Side-chain substitutions in a nanobody against Mytilus L-dopachrome isomerase

The site on L-dopachrome isomerase from Mytilus posed a problem of mixed chemistry. Arginine and lysine projected from a helix, with proline and leucine nearby, so a binder had to accommodate charged groups and nonpolar surface within one small patch. A series of nanobody variants was ranked against this site. No binding was measured, and every structure and outcome here was computed.

Target sequence: MPKIIIHTNLKDEDIPAGFEHTVAVKVSEVVNYSTENIYVSITRGDRMSHNGSSDPMAFIDMMTCDRFNEKNNPEYSRQFLKFFCKELRLPLSRVLIQYHETQIHDYGYIRE

Starting nanobody: EVQLVESGGGLVQAGGSLRLFCAASGFTFSESAMAWLRQAPGKRREWVADILNPAITGYADSVKDRFTISRDNAKNTVSLQMNSLKPEDTAIYFCARALTFLTDDDEDVDELVDYWGQGTQVTVSS

Folding the sequences together gives this model.
Amino acid sequence: MPKIIIHTNLKDEDIPAGFEHTVAVKVSEVVNYSTENIYVSITRGDRMSHNGSSDPMAFIDMMTCDRFNEKNNPEYSRQFLKFFCKELRLPLSRVLIQYHETQIHDYGYIRE
Amino acid sequence: EVQLVESGGGLVQAGGSLRLFCAASGFTFSESAMAWLRQAPGKRREWVADILNPAITGYADSVKDRFTISRDNAKNTVSLQMNSLKPEDTAIYFCARALTFLTDDDEDVDELVDYWGQGTQVTVSS
């Protein structure tokens, strides 16, 4: 049940069209979940800072079950950082991904 | 000015070990991803390993479990420990500052880095 929240100070015109769908496909490939179980939200135009600068940047929260741990996260980071930096035209130093390992009981949704 | 200076290359017999070092200067080292590339005679330059921090590293399939990349941000150095060396590992090894992470499927690794040194020769005799 992956839930992805992308926070960025990029303007809408700098974000690829349909990026929320593109992200869902990438997450499906990397962490092995069906796209029908993936939720993506993009919050753009945020007021953001890193290292004393408000230059373009992104912060990505990734939440799911049974995927994020010390063994898996390094390879996920390599693939996701490469993906987000390429698609959003951001340098590696301006993208942060935070992983949140969760359990099924943390989510309220229709189970069928 | 960005400078990357490799050292530690040499001649070694198959099954042996070498440790390569890269001294970096002229940029904020701690904020950069770093990589090792290699080029054998008559072949294209290929990715060997890369590192963002001790928890986020990557290795080409051909060197996985034999090579270990590490970095020391206090000394501005990147290292490559190469164990169980094979004649196929014979190449010039380059330290590079990576613009992104690399994979075995990347055909033009030169476009994925923005600086590299002059390289150090590693020769593995059979």
């Amino acid at each position: 049940m992956p839930k992805i929240i992308i926070h960025t100070n990029l303007k809408d015109e700098d974000i690829p069209a349909g990026f929320e769908h593109t992200v869902a496909v990438k997450v499906s490939e990397v962490v092995n979940y069906s796209t029908e179980n993936i939720y993506v939200s993009i919050t753009r135009g945020d007021r953001m800072s890193h290292n004393g600068s408000s230059d373009p940047m992104a912060f990505i929260d990734m939440m799911t079950c049974d995927r994020f741990n010390e063994k898996n996260n390094p390879e996920y980071s390599r693939q996701f950082l490469k993906f987000f930096c390429k698609e959003l035209r951001l340098p590696l130093s301006r993208v942060l991904i935070q992983y949140h390992e969760t359990q099924i009981h943390d989510y309220g949704y229709i189970r069928e | 000015e960005v400078q990357l200076v490799e050292s530690g290359g040499g001649l070694v017999q198959a099954g042996g070990s070498l440790r390569l070092f890269c001294a970096a200067s002229g940029f904020t080292f701690s904020e950069s991803a770093m990589a090792w590339l290699r080029q054998a005679p008559g072949k294209r330059r290929e990715w060997v390993a890369d590192i963002l921090n001790p928890a986020i590293t990557g290795y080409a399939d051909s060197v996985k479990d034999r090579f270990t990349i590490s970095r020391d941000n206090a000394k501005n150095t990147v290292s490559l420990q190469m164990n169980s060396l094979k004649p196929e590992d014979t190449a010039i090894y380059f330290c590079a500052r990576a613009l992104t992470f690399l994979t075995d499927d990347d055909e033009d690794v030169d476009e994925l880095v923005d600086y590299w040194g002059q390289g150090t020769q590693v020769t593995v005799s059979s």

Residues were numbered sequentially along each chain, not by an antibody scheme. In the starting model, target Arg78 formed a salt bridge with binder Asp50, lay against Trp47 and Phe101, and hydrogen-bonded to the backbone of Leu102. Binder Asp106 paired with target Lys82, and binder Glu31 hydrogen-bonded to target Asn51. Each design was made by substitution in the best nanobody so far, called the template.

The first design combined G58L in CDR2 with L99F in CDR3, where the original residues grazed target Arg78 and Leu92, respectively. Modelled with the target, the variant was seemingly a weaker binder than the template. No reliable pose emerged, and although both substitutions added bulk, neither could be singled out.

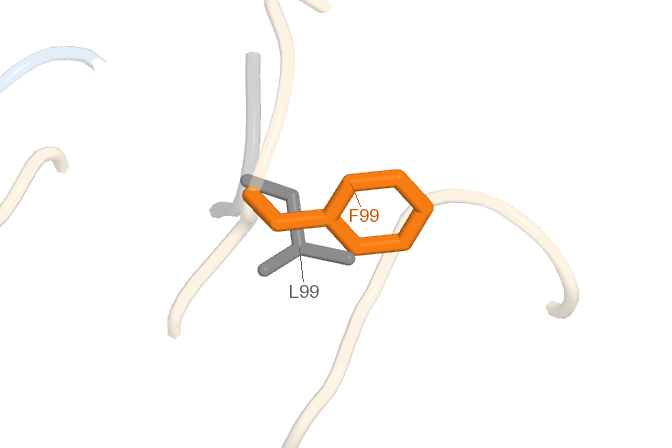
L99F is shown on the earlier design's pose, with the old side chain gray and the new one orange; target residues, blue in the close-ups, are too distant to appear here. These views use one predicted model apiece and draw its polar contacts as dashes; the description keeps to bonds found in a majority of the models.

The L52N substitution altered a CDR2 leucine that lay just within reach of target Leu81. Its predicted affinity trailed that of the template. The new contacts were uncertain, but asparagine is polar and of roughly similar size, which suggested that nonpolar character mattered here.

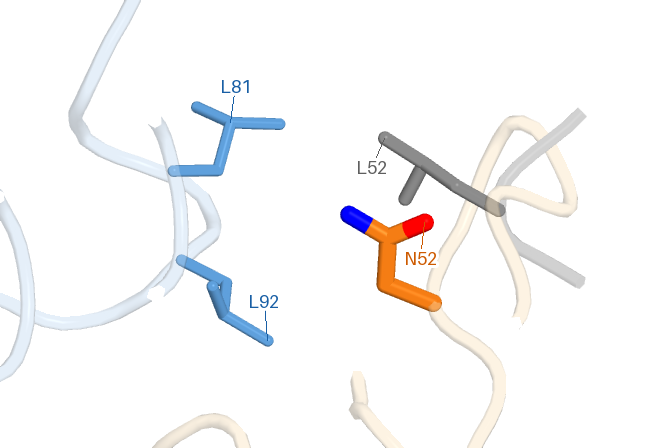
L52N is shown with target Leu81 and Leu92.

G58R put arginine in place of the glycine bordering target Arg78. Against the template, this variant was probably the weaker binder in the prediction. It could not be placed with confidence, though crowding or repulsion between the two arginines offered plausible explanations.

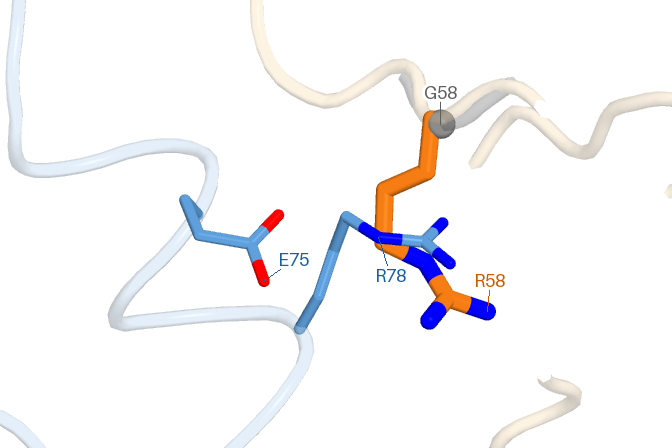
G58R is shown on the earlier design's pose, with target Glu75 and Arg78.

T57E changed the adjacent CDR2 threonine, also in marginal contact with target Arg78. The model suggested that this variant might well bind about as tightly as the template, which was retained. Glutamate remained at the fringe of Arg78 without forming a salt bridge, perhaps explaining why its charge brought no benefit. Binder Phe101 also gained contact with target Leu92, to no evident effect.

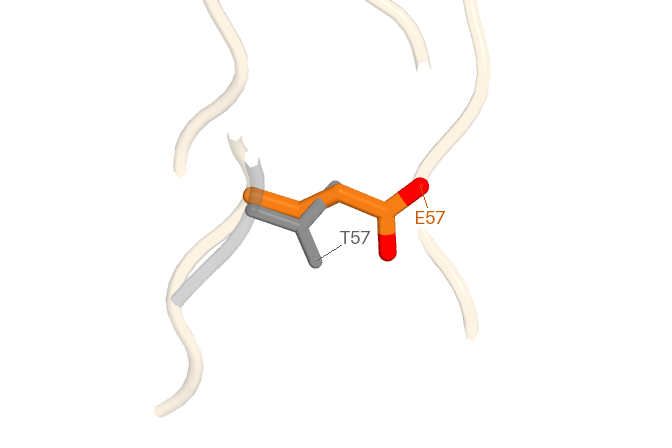
T57E is shown, with no target residue near enough to be drawn.

A55V enlarged a CDR2 alanine that scarcely reached target Pro74. Introduced into the template, it tightened predicted binding and was carried forward. Valine packed against the proline ring, and its two extra methyl groups probably covered nonpolar surface that alanine had left exposed.

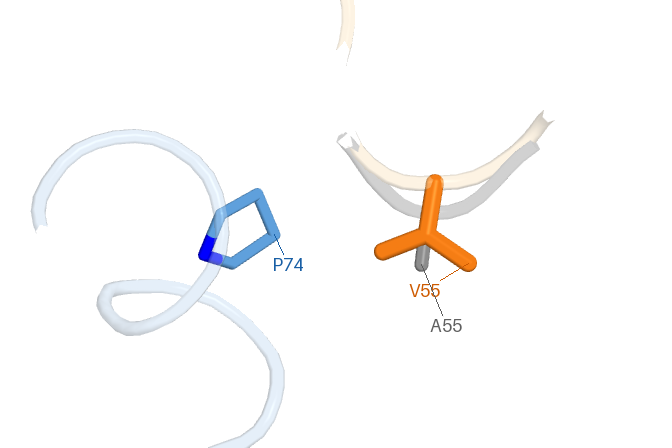
A55V is shown with target Pro74.

F101W replaced the CDR3 phenylalanine that rested on target Arg78 and Leu81 and made a backbone hydrogen bond to Lys82. In the modelled complex, the variant appeared to be a far weaker binder than the template. No dependable pose was obtained, but the larger indole ring may have exceeded the space beside the helix.

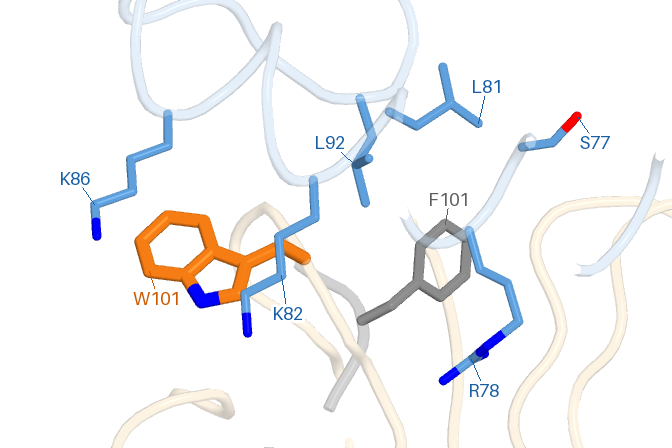
F101W is shown with target Ser77, Arg78, Leu81, Lys82, Lys86 and Leu92.

The next design paired A33Y in CDR1 with I56V in CDR2. The alanine had lightly touched target Leu92, while the isoleucine lay across Pro74, Ser77 and Arg78. The computed affinity fell far below that of the template, and the new contacts were unresolved. Tyrosine may have been too large, or valine too short to preserve the packing, but the effects could not be separated.

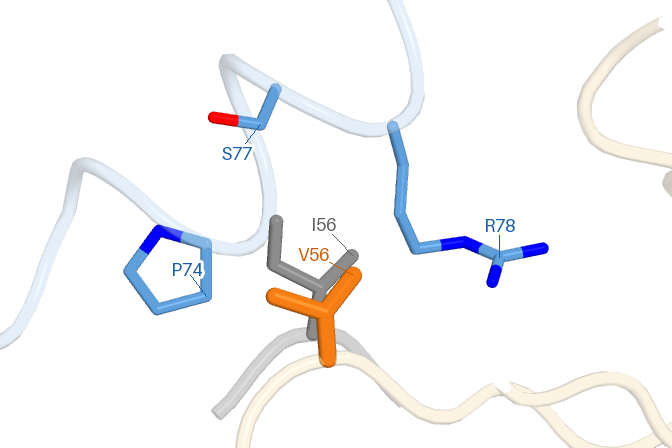
I56V is shown with target Pro74, Ser77 and Arg78.

F101E exchanged the ring lying on target Arg78 and Leu81 for an acidic side chain. Relative to the template, this was predicted to be much the weaker binder. No trustworthy pose resulted. Despite the positive charges nearby, the position apparently needed nonpolar contact, and a carboxylate beside Leu81 may have been costly to strip of water.

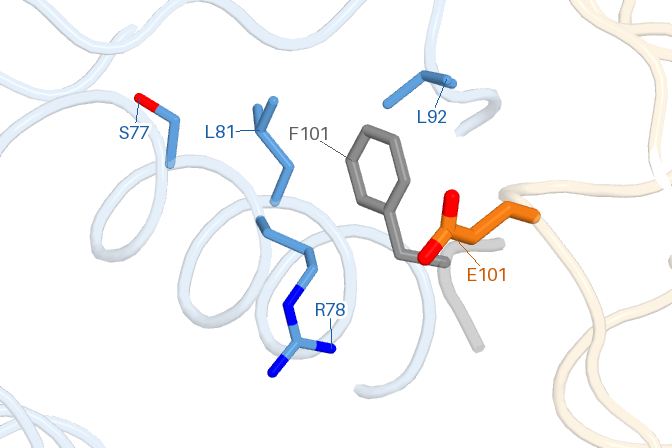
F101E is shown with target Ser77, Arg78, Leu81 and Leu92.

I56V was then combined with L99W, shortening the isoleucine on target Pro74, Ser77 and Arg78 and enlarging the leucine near Leu92. The calculation indicated that this variant might well bind less tightly than the template, and it gave no clear pose. Both designs containing I56V had lost ground, but so had both with an aromatic residue at position 99, leaving the cause open.

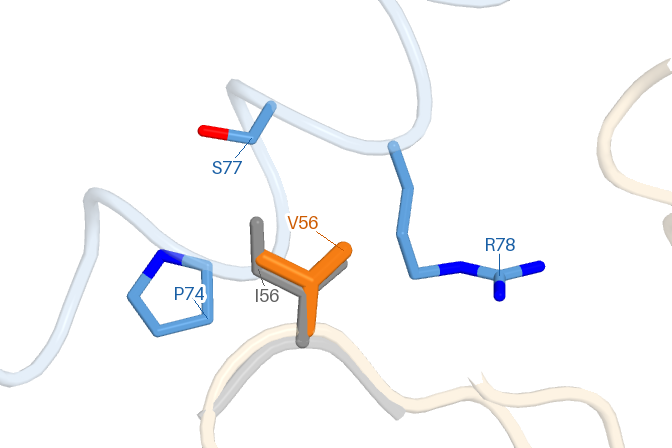
The I56V substitution of this pair is shown with target Pro74, Ser77 and Arg78.

A33L and F101P together changed the alanine at the edge of target Leu92 and the phenylalanine on Arg78 and Leu81. Built into the template, they strengthened predicted binding, and both were kept. Binder Leu33 now packed against target Leu92, while Pro101 met Arg78, Lys82 and Leu92 and retained the backbone hydrogen bond to Lys82. Leucine plausibly filled a nonpolar gap and proline may have steadied CDR3, although this design alone could not apportion the gain.

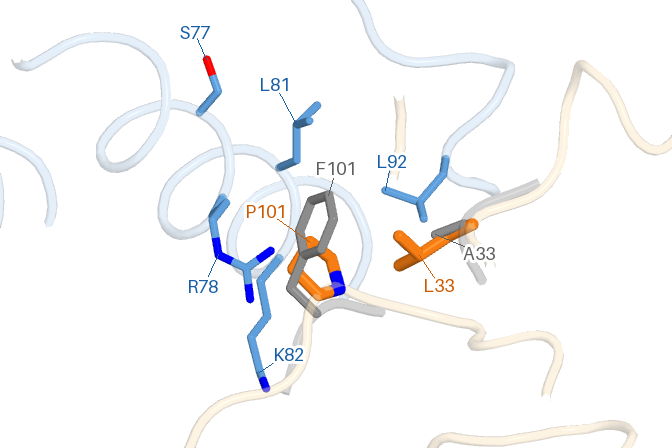
F101P and A33L are shown with target Ser77, Arg78, Leu81, Lys82 and Leu92.

I56T altered the isoleucine that, in the new template, rested on target Ser77 and Arg78. Modelled in complex, the variant seemed a weaker binder. Threonine contacted Pro74 and Arg78 instead, and binder Pro101 lost its packing against target Leu92. The smaller, more polar side chain probably covered this stretch of helix less well.

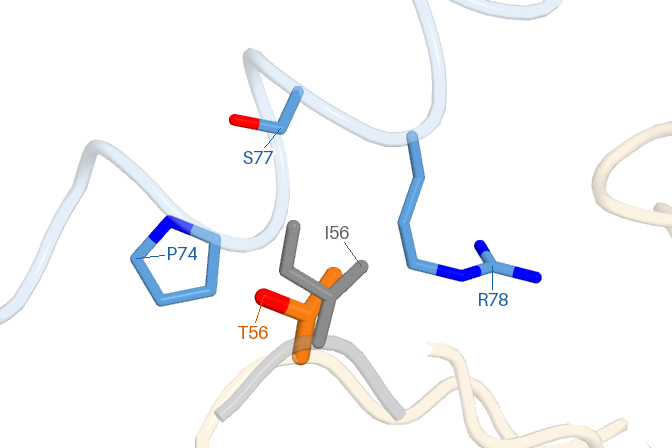
I56T is shown with target Pro74, Ser77 and Arg78.

T100L replaced a CDR3 threonine lying against target Lys82. The expected affinity roughly equalled that of the template, so threonine stayed. Leucine packed against the same lysine, suggesting that either side chain could supply this contact and that extra hydrocarbon added little.

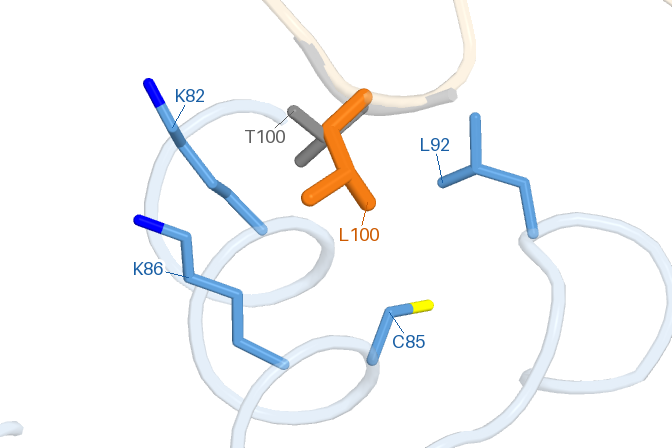
T100L is shown with target Lys82, Cys85, Lys86 and Leu92.

Further along CDR3, L112T changed a leucine that only brushed target Lys82. Compared with the template, the variant was probably the stronger binder as modelled, and it became the new template. Thr112 itself remained peripheral, but Lys82 gained a hydrogen bond from binder Thr100 and lost its salt bridge with Asp106. The benefit therefore seemed indirect, perhaps arising from an adjustment of the loop.

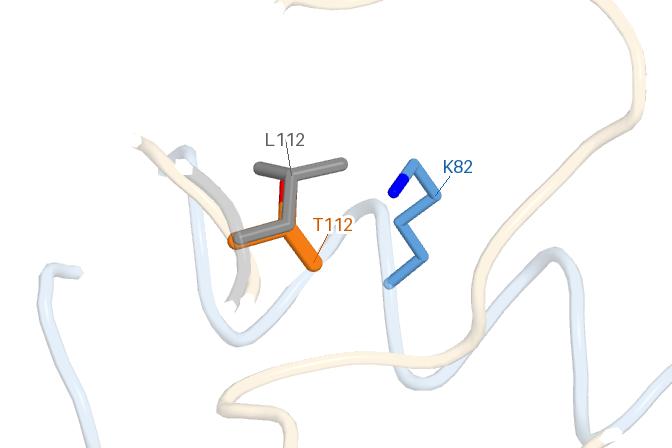
L112T is shown with target Lys82.

Another design joined E31R in CDR1 to A98V in CDR3. The glutamate by then only skirted target Asn51 and Ser93, as the alanine did Leu92. By prediction, this variant might well bind far less tightly than the template. Arg31 grazed Asn51, Val98 made no stable target contact, and target Lys82 regained binder Asp106 while losing the Thr100 hydrogen bond. That exchange may have contributed, but it neither fully explained so large a loss nor identified the substitution responsible.

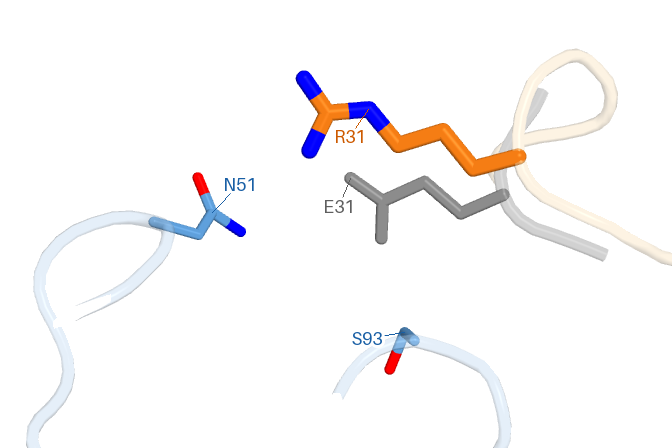
E31R is shown with target Asn51 and Ser93.

G58T introduced a small, branched side chain at the glycine next to target Arg78. Placed in the template, it greatly loosened predicted binding and left the pose undetermined. Leucine, arginine and threonine had now all appeared here in poorer designs, the latter two as single substitutions. Limited space or a need for glycine's backbone freedom thus seemed likelier than charge alone.

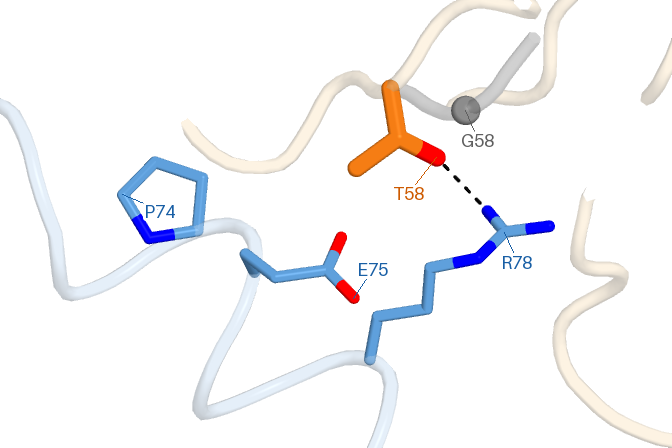
G58T is shown with target Pro74, Glu75 and Arg78.

D50Q and V55Y changed two CDR2 residues, the aspartate paired with target Arg78 and the valine on Pro74. The modelled variant was apparently a far weaker binder than the template, with no credible pose. Neutral glutamine cannot form a salt bridge, and tyrosine may have overfilled the space by the proline, so either or both could have been responsible.

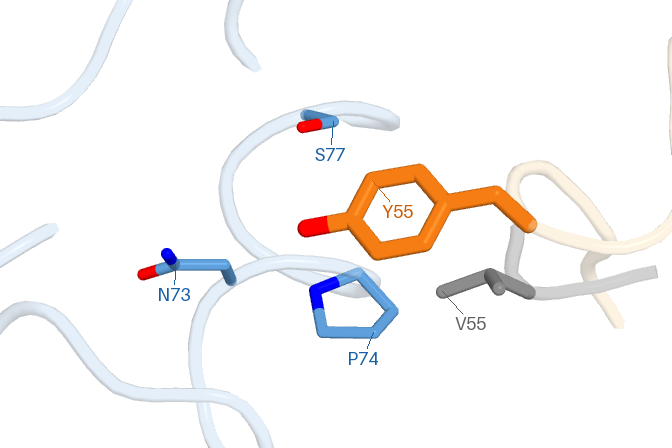
V55Y is shown with target Asn73, Pro74 and Ser77.

P101F restored phenylalanine where proline lay against target Arg78 and Lys82. Its predicted affinity fell short of the template's. The ring returned to Arg78 and Leu81 and the backbone hydrogen bond to Lys82 persisted, but the hydrogen bond from binder Thr100 was lost. Because Leu33 was unchanged, this design isolated a contribution from proline, which possibly helped position its neighbour against the lysine.

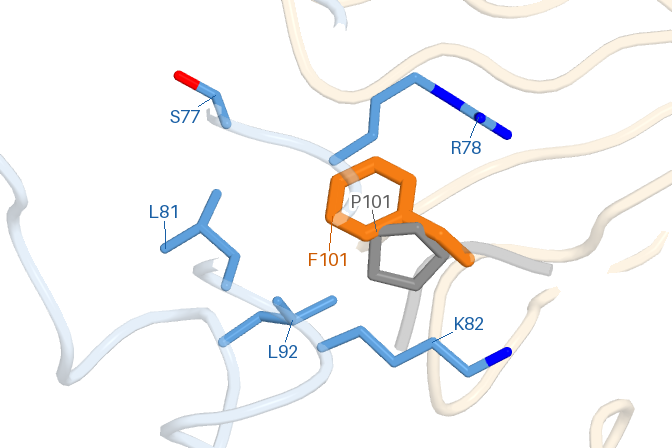
P101F is shown with target Ser77, Arg78, Leu81, Lys82 and Leu92.

The best design overall carried A33L, A55V, F101P and L112T. It ranked far above the starting nanobody, and its interface was predicted with moderate confidence.

Final nanobody: EVQLVESGGGLVQAGGSLRLFCAASGFTFSESLMAWLRQAPGKRREWVADILNPVITGYADSVKDRFTISRDNAKNTVSLQMNSLKPEDTAIYFCARALTPLTDDDEDVDETVDYWGQGTQVTVSS

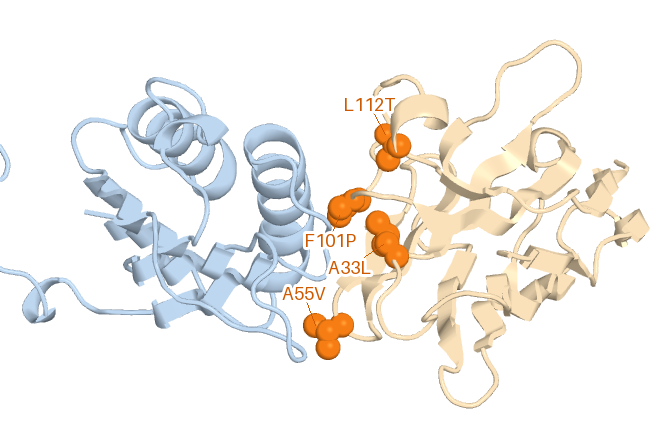
The whole final complex is shown with the target pale blue, the binder pale orange and the side chains that differ from the start as orange spheres.

Taken together, the predictions favored a binder organized around target Arg78 and Lys82. The arginine was held by an acidic side chain at binder position 50, the aromatic ring of framework Trp47 and the backbone of Leu102. The lysine was met by binder Thr100 and Pro101, and its salt bridge with Asp106 appeared dispensable. Around this centre, the favored design placed medium-sized aliphatic side chains: Val55 on target Pro74, Ile56 on Ser77 and Arg78, and Leu33 on Leu92, although Leu33 was never tested alone. Proline was preferred at position 101, and threonine over leucine at the peripheral position 112.

The predictions disfavored replacing binder Gly58, putting polar residues at 52 or 56, and placing tryptophan or glutamate at 101. Aromatic residues at 33, 55 and 99, loss of the charge at 50, and E31R with A98V also accompanied weaker predicted binding, though only in paired substitutions. On this evidence, the site favored compact nonpolar contacts around well-placed polar partners for its two basic residues.